User: The target is a lipocalin from the tick Rhipicephalus: MHKELLLATFILYATEMLVTTHTTPPHCAHYDMKQFLNTPEAIWTYKTTYTRNLSCEMNVMESITPSEIIYKRKFVFDQIRNEVLLRGMFLGLYPERMTVMTRGGRPVCAEILLYLAGDLSCAVIKVRPIGRRAKVRIELRVRNSSVTRGTVQADCRDYFHQAAGRRLTYQEYNRGCQHAFIFSTLNVKALNE
The binder is a nanobody, numbered sequentially along the chain, and it starts as: QVQLQESGGGLVQAGGSLRLSCAGSGRLSSDYAVAWFRQAPGKEREFVSSILWSDGHAVYRDSVKGRFTIARDNAANAVYLQMNSLKPEDTAVYYCAARKSVDKPAYWGQGTQVTVSS

Predicted structure:
Amino acid sequence: MHKELLLATFILYATEMLVTTHTTPPHCAHYDMKQFLNTPEAIWTYKTTYTRNLSCEMNVMESITPSEIIYKRKFVFDQIRNEVLLRGMFLGLYPERMTVMTRGGRPVCAEILLYLAGDLSCAVIKVRPIGRRAKVRIELRVRNSSVTRGTVQADCRDYFHQAAGRRLTYQEYNRGCQHAFIFSTLNVKALNE
Amino acid sequence: QVQLQESGGGLVQAGGSLRLSCAGSGRLSSDYAVAWFRQAPGKEREFVSSILWSDGHAVYRDSVKGRFTIARDNAANAVYLQMNSLKPEDTAVYYCAARKSVDKPAYWGQGTQVTVSS
């Protein structure tokens, strides 16, 4: 099929997100997605404005360069553990943006970093999935060490709440998620509490 | 490399209690989870409970919630399963297992028999 058309669609979506944010107040500093993602820690999707009927979503970096990241995304859907290998491409002129595809080159989404905590422990990310039924969502993502200490920086929580606006929010992470990807025979229903 | 040894099994009447122990020969560290599984005759091995060594957070199979409690003892390098209000359907060989992640080896004990008479 037309990979060039799909790539152009990715670029157009990323450009639309940038143009949309261009009408906002001037910025003193731009966030760098690589600063948040450059860690061996798992990064959890803690909260979201749009449920995909999944839980325990986390990302683990396998490699990162100035131009790309390779990472594994793990999640529980329909009581089944899932994982996919993803490639994120960084845009040099827009360090807060990343375009995401499968390792085979199938487009997945565009991501924009809206807020990054000073200690790098959490971030608020806007996600624009590819597809006619996909909805734009806001995610609060948290590095594993912060969730295991039981602390999510108040600034990230406050920013996520503001970015969500009147939208309903859903917590995808719970403490049971820490068990999800250790024992393959664990019944994932046990994670509900 | 960790070696695990279960103990504390036995015969008990319905409604009774038992406490299982899982002692490790190698040091369990903050990146381990320890779990109890059980297997009744003719059935597949099933998950019972799991605990994170780092902070003691635990999860339970629905059928044992409120009756079983898993706990860790860092000084003893051991995990315990307190089983209360036992039912005949709890009869099984109970195994403990320790693992850091799905990408790492799992270590299993040899099992301890629990028999609950009606």
Where do the two meet?

Reply: Everything here is computed: the complexes are modelled and the binding effects are predictions from those models, not measurements. In the starting model, the nanobody covers a patch of the target with two characters. One side is greasy, a loop containing I182, F183 and L186. The other is polar and charged, with R175, Q178 and H179 on a helix and E193 near the chain's end.

The binder's CDR2 works the polar side. Its S50 and H57 hydrogen-bond to the target's H179, H57 also lies against R175, and D55 forms a salt bridge with R175. L52 covers Q178 and H179, while V59 rests on H179. Binder residues A33, A35, F37, F47, A97 and R99 cover the greasy loop, V102 pairs backbone to backbone with F181, and K65 forms a salt bridge with E193.

User: Take that design as the baseline. What does H57S+R99Y+K104R do?

Reply: By the model, this candidate is far less likely to bind, so the baseline stays. H57 touches the target's R175 and H179, and R99 lies on I182 and F183, whereas K104 has no steady partner. The model gives no trustworthy placement for any of the three new side chains. Serine is much smaller than histidine, so lost cover over R175 may contribute, but the three changes can't be separated here.

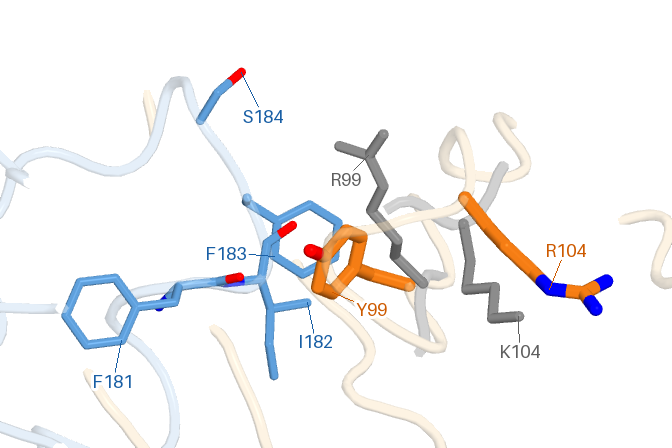
R99Y and K104R in orange over the old side chains in gray, with target residues F181, I182, F183 and S184 in blue. The close-ups each come from a single predicted structure, whose polar contacts are dashed; the description keeps to bonds found in a majority of the models.

User: And L52F+H57Y+A98V?

Reply: Predicted binding is weaker, and the baseline is kept. L52 covers the target's Q178 and H179, H57 contacts R175 and H179, and A98 only grazes F183. None of the replacements gets a reliable position. All three are larger than what they replace, so crowding is a plausible reason, though the model doesn't show which one would cause it.

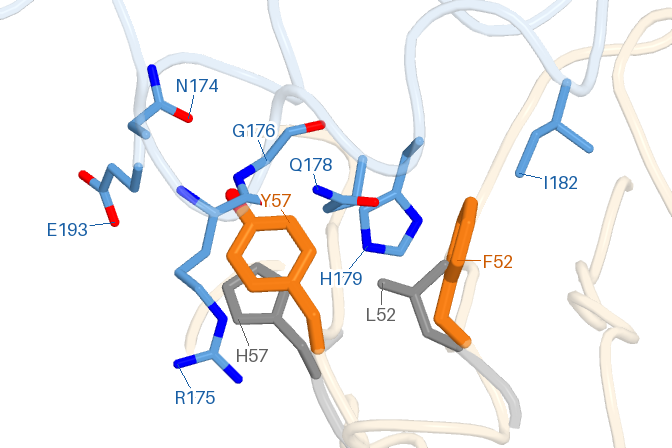
L52F and H57Y beside target residues R175, Q178, H179 and I182.

User: What about V59N by itself?

Reply: V59N is computed to be strongly unfavorable, leaving the baseline as it was. V59 rests on the target's H179, and N59 has no dependable contacts in its place. The likely reason is polarity: asparagine swaps a greasy surface for an amide that finds no clear partner.

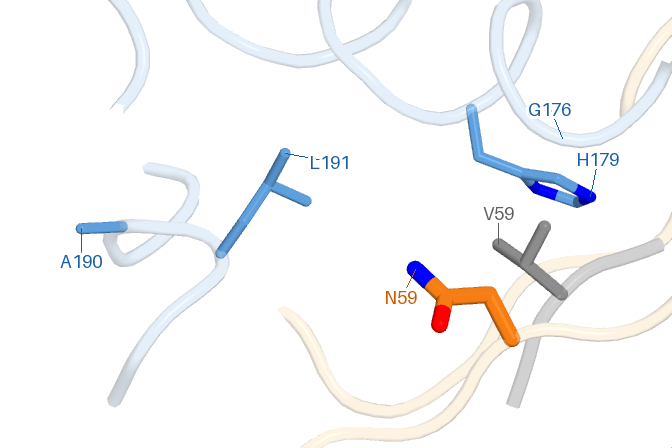
V59N near target residues G176, H179, A190 and L191.

User: Next, Y32N+L52V+R99Y.

Reply: This candidate is more likely to bind, by the model, and all three changes carry forward into a new baseline. Y32 has no steady target contact, while N32 hydrogen-bonds to the target's N144 and Q178. V52 still covers Q178 and H179, and Y99 stays on I182 but leaves F183.

The whole binder also shifts. S54 now touches the target's T148, V59 reaches L191 and V102 reaches W44, while A33, A35 and F37 give up contacts with I182, F183 and T185 respectively. The new polar pairing at N32 probably helps, but the gain belongs to the set.

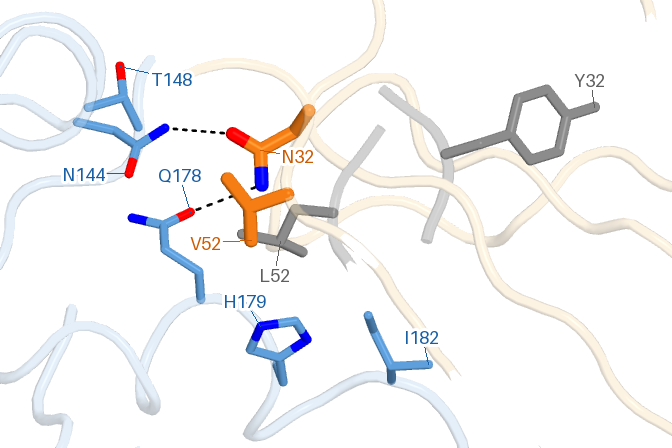
Y32N and L52V with target residues N144, T148, Q178, H179 and I182.

User: The pose has moved, so does V59N fare differently on the new baseline?

Reply: It is again expected to hurt badly, and the baseline is unchanged. V59 now touches both H179 and L191 of the target, and N59 again has no reliable placement. A polar amide is probably a poor match for a spot that includes a leucine.

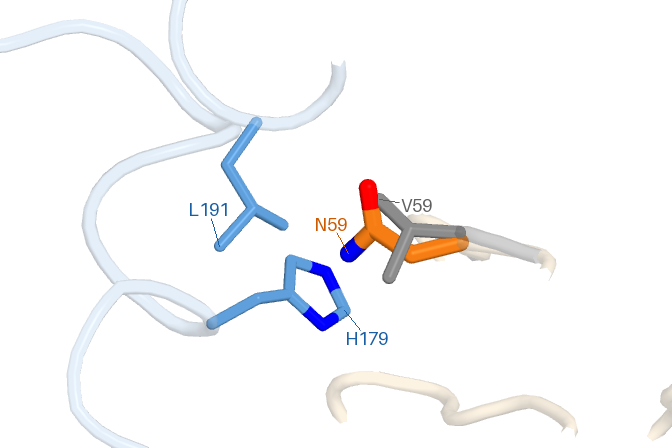
V59N on the shifted pose, with target residues H179 and L191.

User: H57S was bundled with other changes earlier. What does it do alone?

Reply: Alone, H57S is predicted to be harmful, so H57 stays in the baseline. S57 keeps the hydrogen bonds to the target's H179, from both its backbone and its side chain, but loses the contact with R175. V59 also lets go of L191. Elsewhere there are gains: S50 touches I182, and D103 reaches M58 and forms a salt bridge with K74. Those don't make up the difference, perhaps because serine is too small to cover R175.

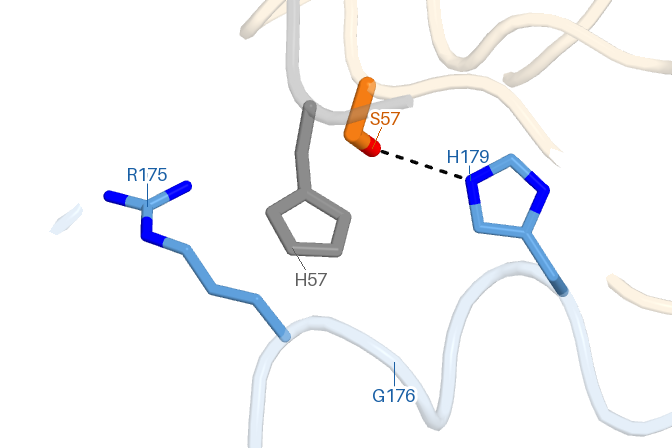
H57S with target residues R175, G176 and H179.

User: Now V52N.

Reply: Predicted binding is far weaker, and the baseline keeps V52. That valine lies on the target's Q178 and H179, and the model can't place N52 with any certainty. Asparagine lacks valine's methyl groups, which probably costs the greasy part of this contact.

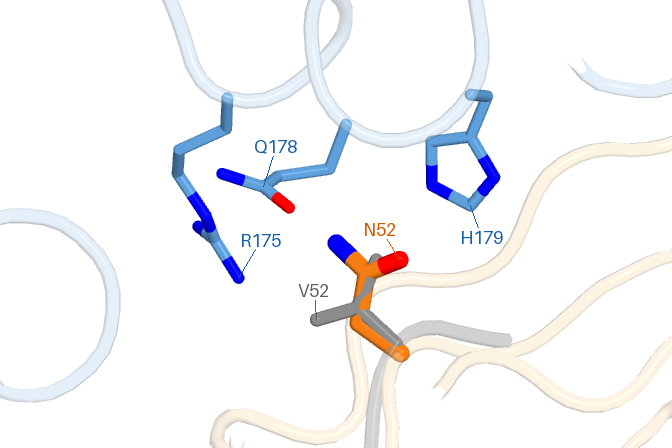
V52N with target residues R175, Q178 and H179.

User: And D55Q, which keeps a polar side chain but drops the charge?

Reply: D55Q is computed to be highly unfavorable, so D55 remains. D55 forms a salt bridge with the target's R175, and no trustworthy contact replaces it. Glutamine is neutral, so it can't offer R175 an opposite charge, which is the likeliest explanation.

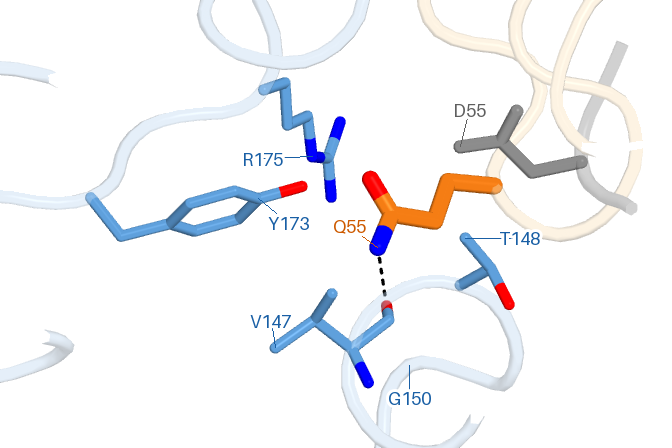
D55Q with target residues V147, T148, G150, Y173 and R175.

User: What happens with S54N+D55R+V102W?

Reply: The model makes this candidate far less likely to bind, and the baseline stands. S54's side chain hydrogen-bonds to the backbone of the target's T148, D55 pairs with R175, and V102 touches W44 and M58. All three replacements lack a dependable pose. R55 would bring a positive charge toward the positive R175, a probable problem, but the other two changes may matter as well.

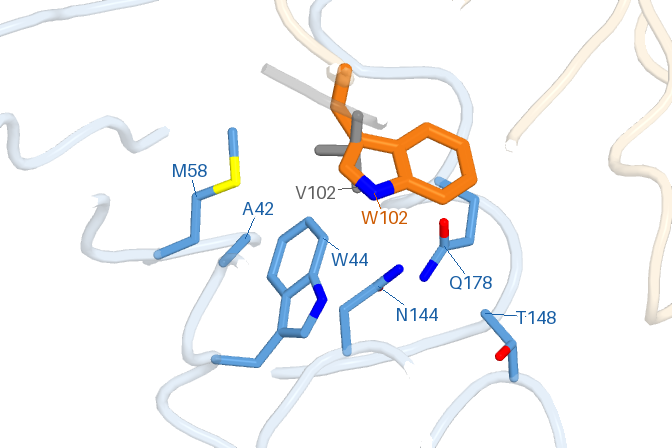
V102W with target residues A42, W44, M58, N144, T148 and Q178.

User: S50L?

Reply: This change is expected to hurt a great deal, and S50 is retained. S50 hydrogen-bonds to the target's H179, while L50 has no settled contacts. Leucine's side chain can't form hydrogen bonds, and it is also bulkier, so either property could be to blame.

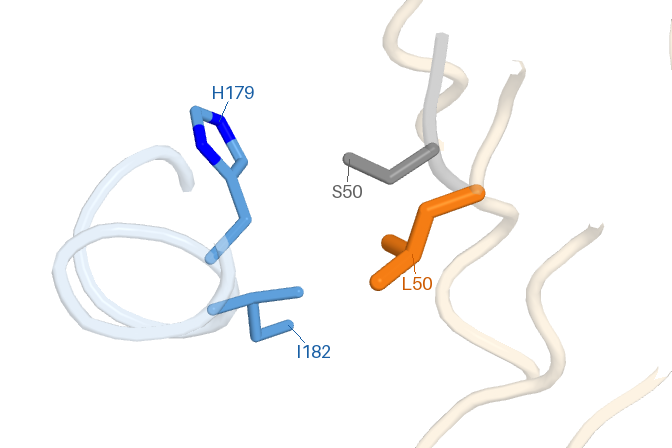
S50L with target residues H179 and I182.

User: Then N32Y+V52L+H57S, which restores two starting residues and brings back S57.

Reply: Predicted binding is much weaker, so the baseline doesn't move. N32 bonds to the target's N144 and Q178, V52 covers Q178 and H179, and H57 contacts R175 and H179. None of these contacts is reliably replaced. H57S is harmful alone, though by less than this, so restoring Y32, L52 or both probably adds to the harm.

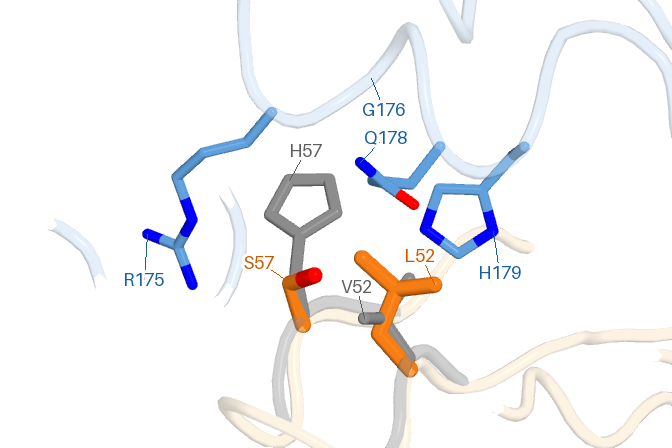
V52L and H57S with target residues R175, G176, Q178 and H179.

User: N32I tests position 32 alone. How does it do?

Reply: N32I is predicted to be very harmful, and N32 stays. Where N32 hydrogen-bonds to the target's N144 and Q178, I32 only brushes against them. Isoleucine's side chain can't form hydrogen bonds, so it probably leaves two polar partners unsatisfied.

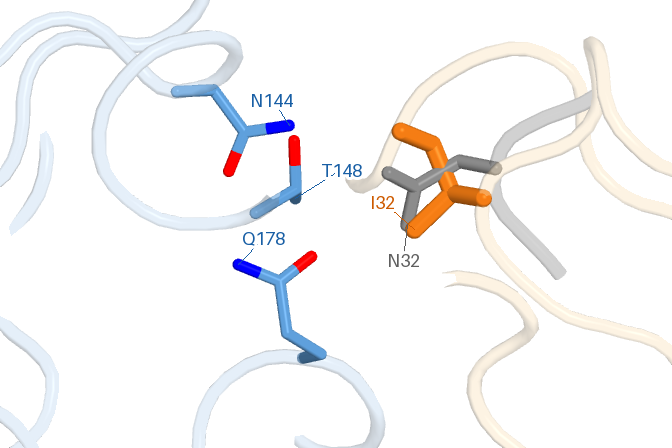
N32I with target residues N144, T148 and Q178.

User: And V52T?

Reply: V52T is predicted to be harmless, with binding about the same; as it brings no gain, the baseline keeps V52. T52 still covers the target's Q178 and H179, although V59 loses its touch on L191. Threonine is close to valine in size and keeps one methyl group, which may be why it is tolerated where asparagine isn't.

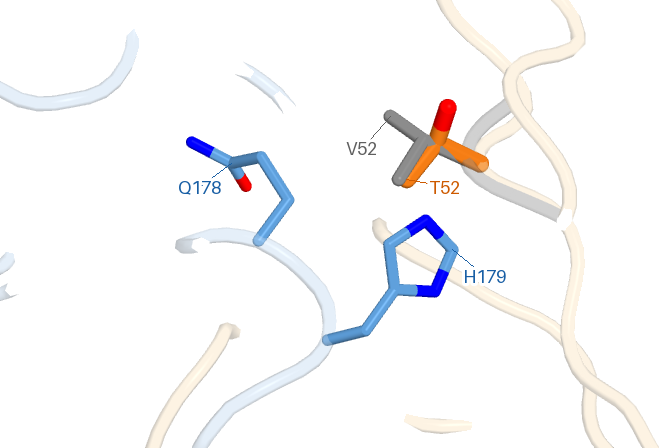
V52T with target residues Q178 and H179.

User: S30G+H57D+Y99R?

Reply: This candidate is computed to be strongly unfavorable, and the baseline is kept. S30 has no steady target contact, H57 touches R175 and H179, and Y99 lies on I182. The model finds no reliable home for the new residues. Losing the aromatic rings at 57 and 99 may be part of it, but the changes come as a group.

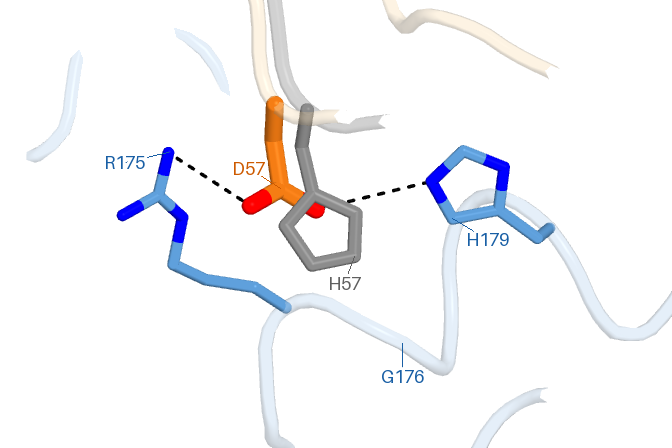
H57D with target residues R175, G176 and H179.

User: What about D31T?

Reply: D31T is expected to help, and it carries forward into the baseline. Neither D31 nor T31 has a steady contact with the target. The only listed difference is that D103 now also touches the target's K74, so the contacts don't really explain the gain.

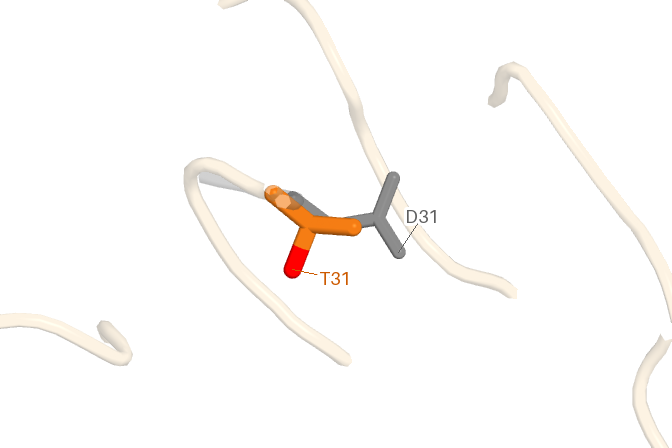
D31T, with no target residue close enough to be drawn.

User: Where does that leave the design?

Reply: The best design carries D31T+Y32N+L52V+R99Y, and by the model it is far more likely to bind than the start, with moderate confidence in its interface: QVQLQESGGGLVQAGGSLRLSCAGSGRLSSTNAVAWFRQAPGKEREFVSSIVWSDGHAVYRDSVKGRFTIARDNAANAVYLQMNSLKPEDTAVYYCAAYKSVDKPAYWGQGTQVTVSS

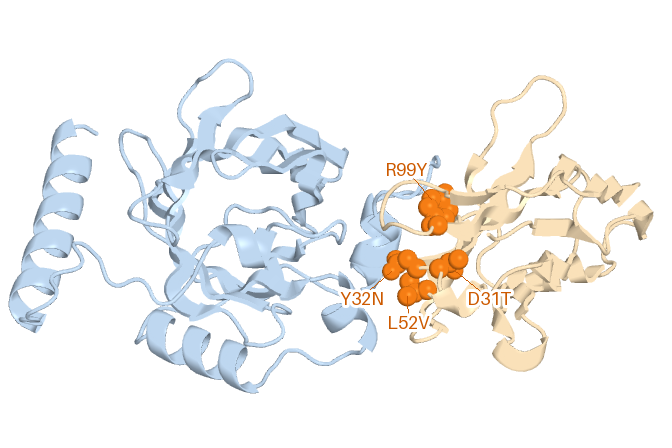
The whole complex, target in pale blue and nanobody in pale orange, with the side chains that differ from the start as orange spheres.

User: So what does this target want from a binder?

Reply: The predictions favor a CDR2 that matches the target's helix closely. Position 55 wants a negative charge for R175; a neutral glutamine fails there, and arginine fails in a group. Position 50 wants a small side chain that can hydrogen-bond to H179, not leucine. Position 57 favors histidine, which covers R175 as well as bonding to H179; serine alone is worse, while tyrosine and aspartate appear only in losing groups.

Position 52 suits a compact, branched side chain over Q178 and H179. Valine and threonine score alike, and asparagine is to be avoided. Position 59 should stay greasy against H179 and L191, since asparagine fails in both poses.

In CDR1, asparagine at 32 suits N144 and Q178, and isoleucine doesn't. Threonine at 31 is favored for reasons the contacts leave open. In CDR3, tyrosine at 99 sits on I182 in the best design, but it also appears in a losing group, so its own share is unknown. V102 lies against A42, W44 and M58, and D103 pairs with K74. Framework residues F37 and F47 cover the greasy loop and K65 pairs with E193; none of these three has been varied, so keeping them is the cautious choice.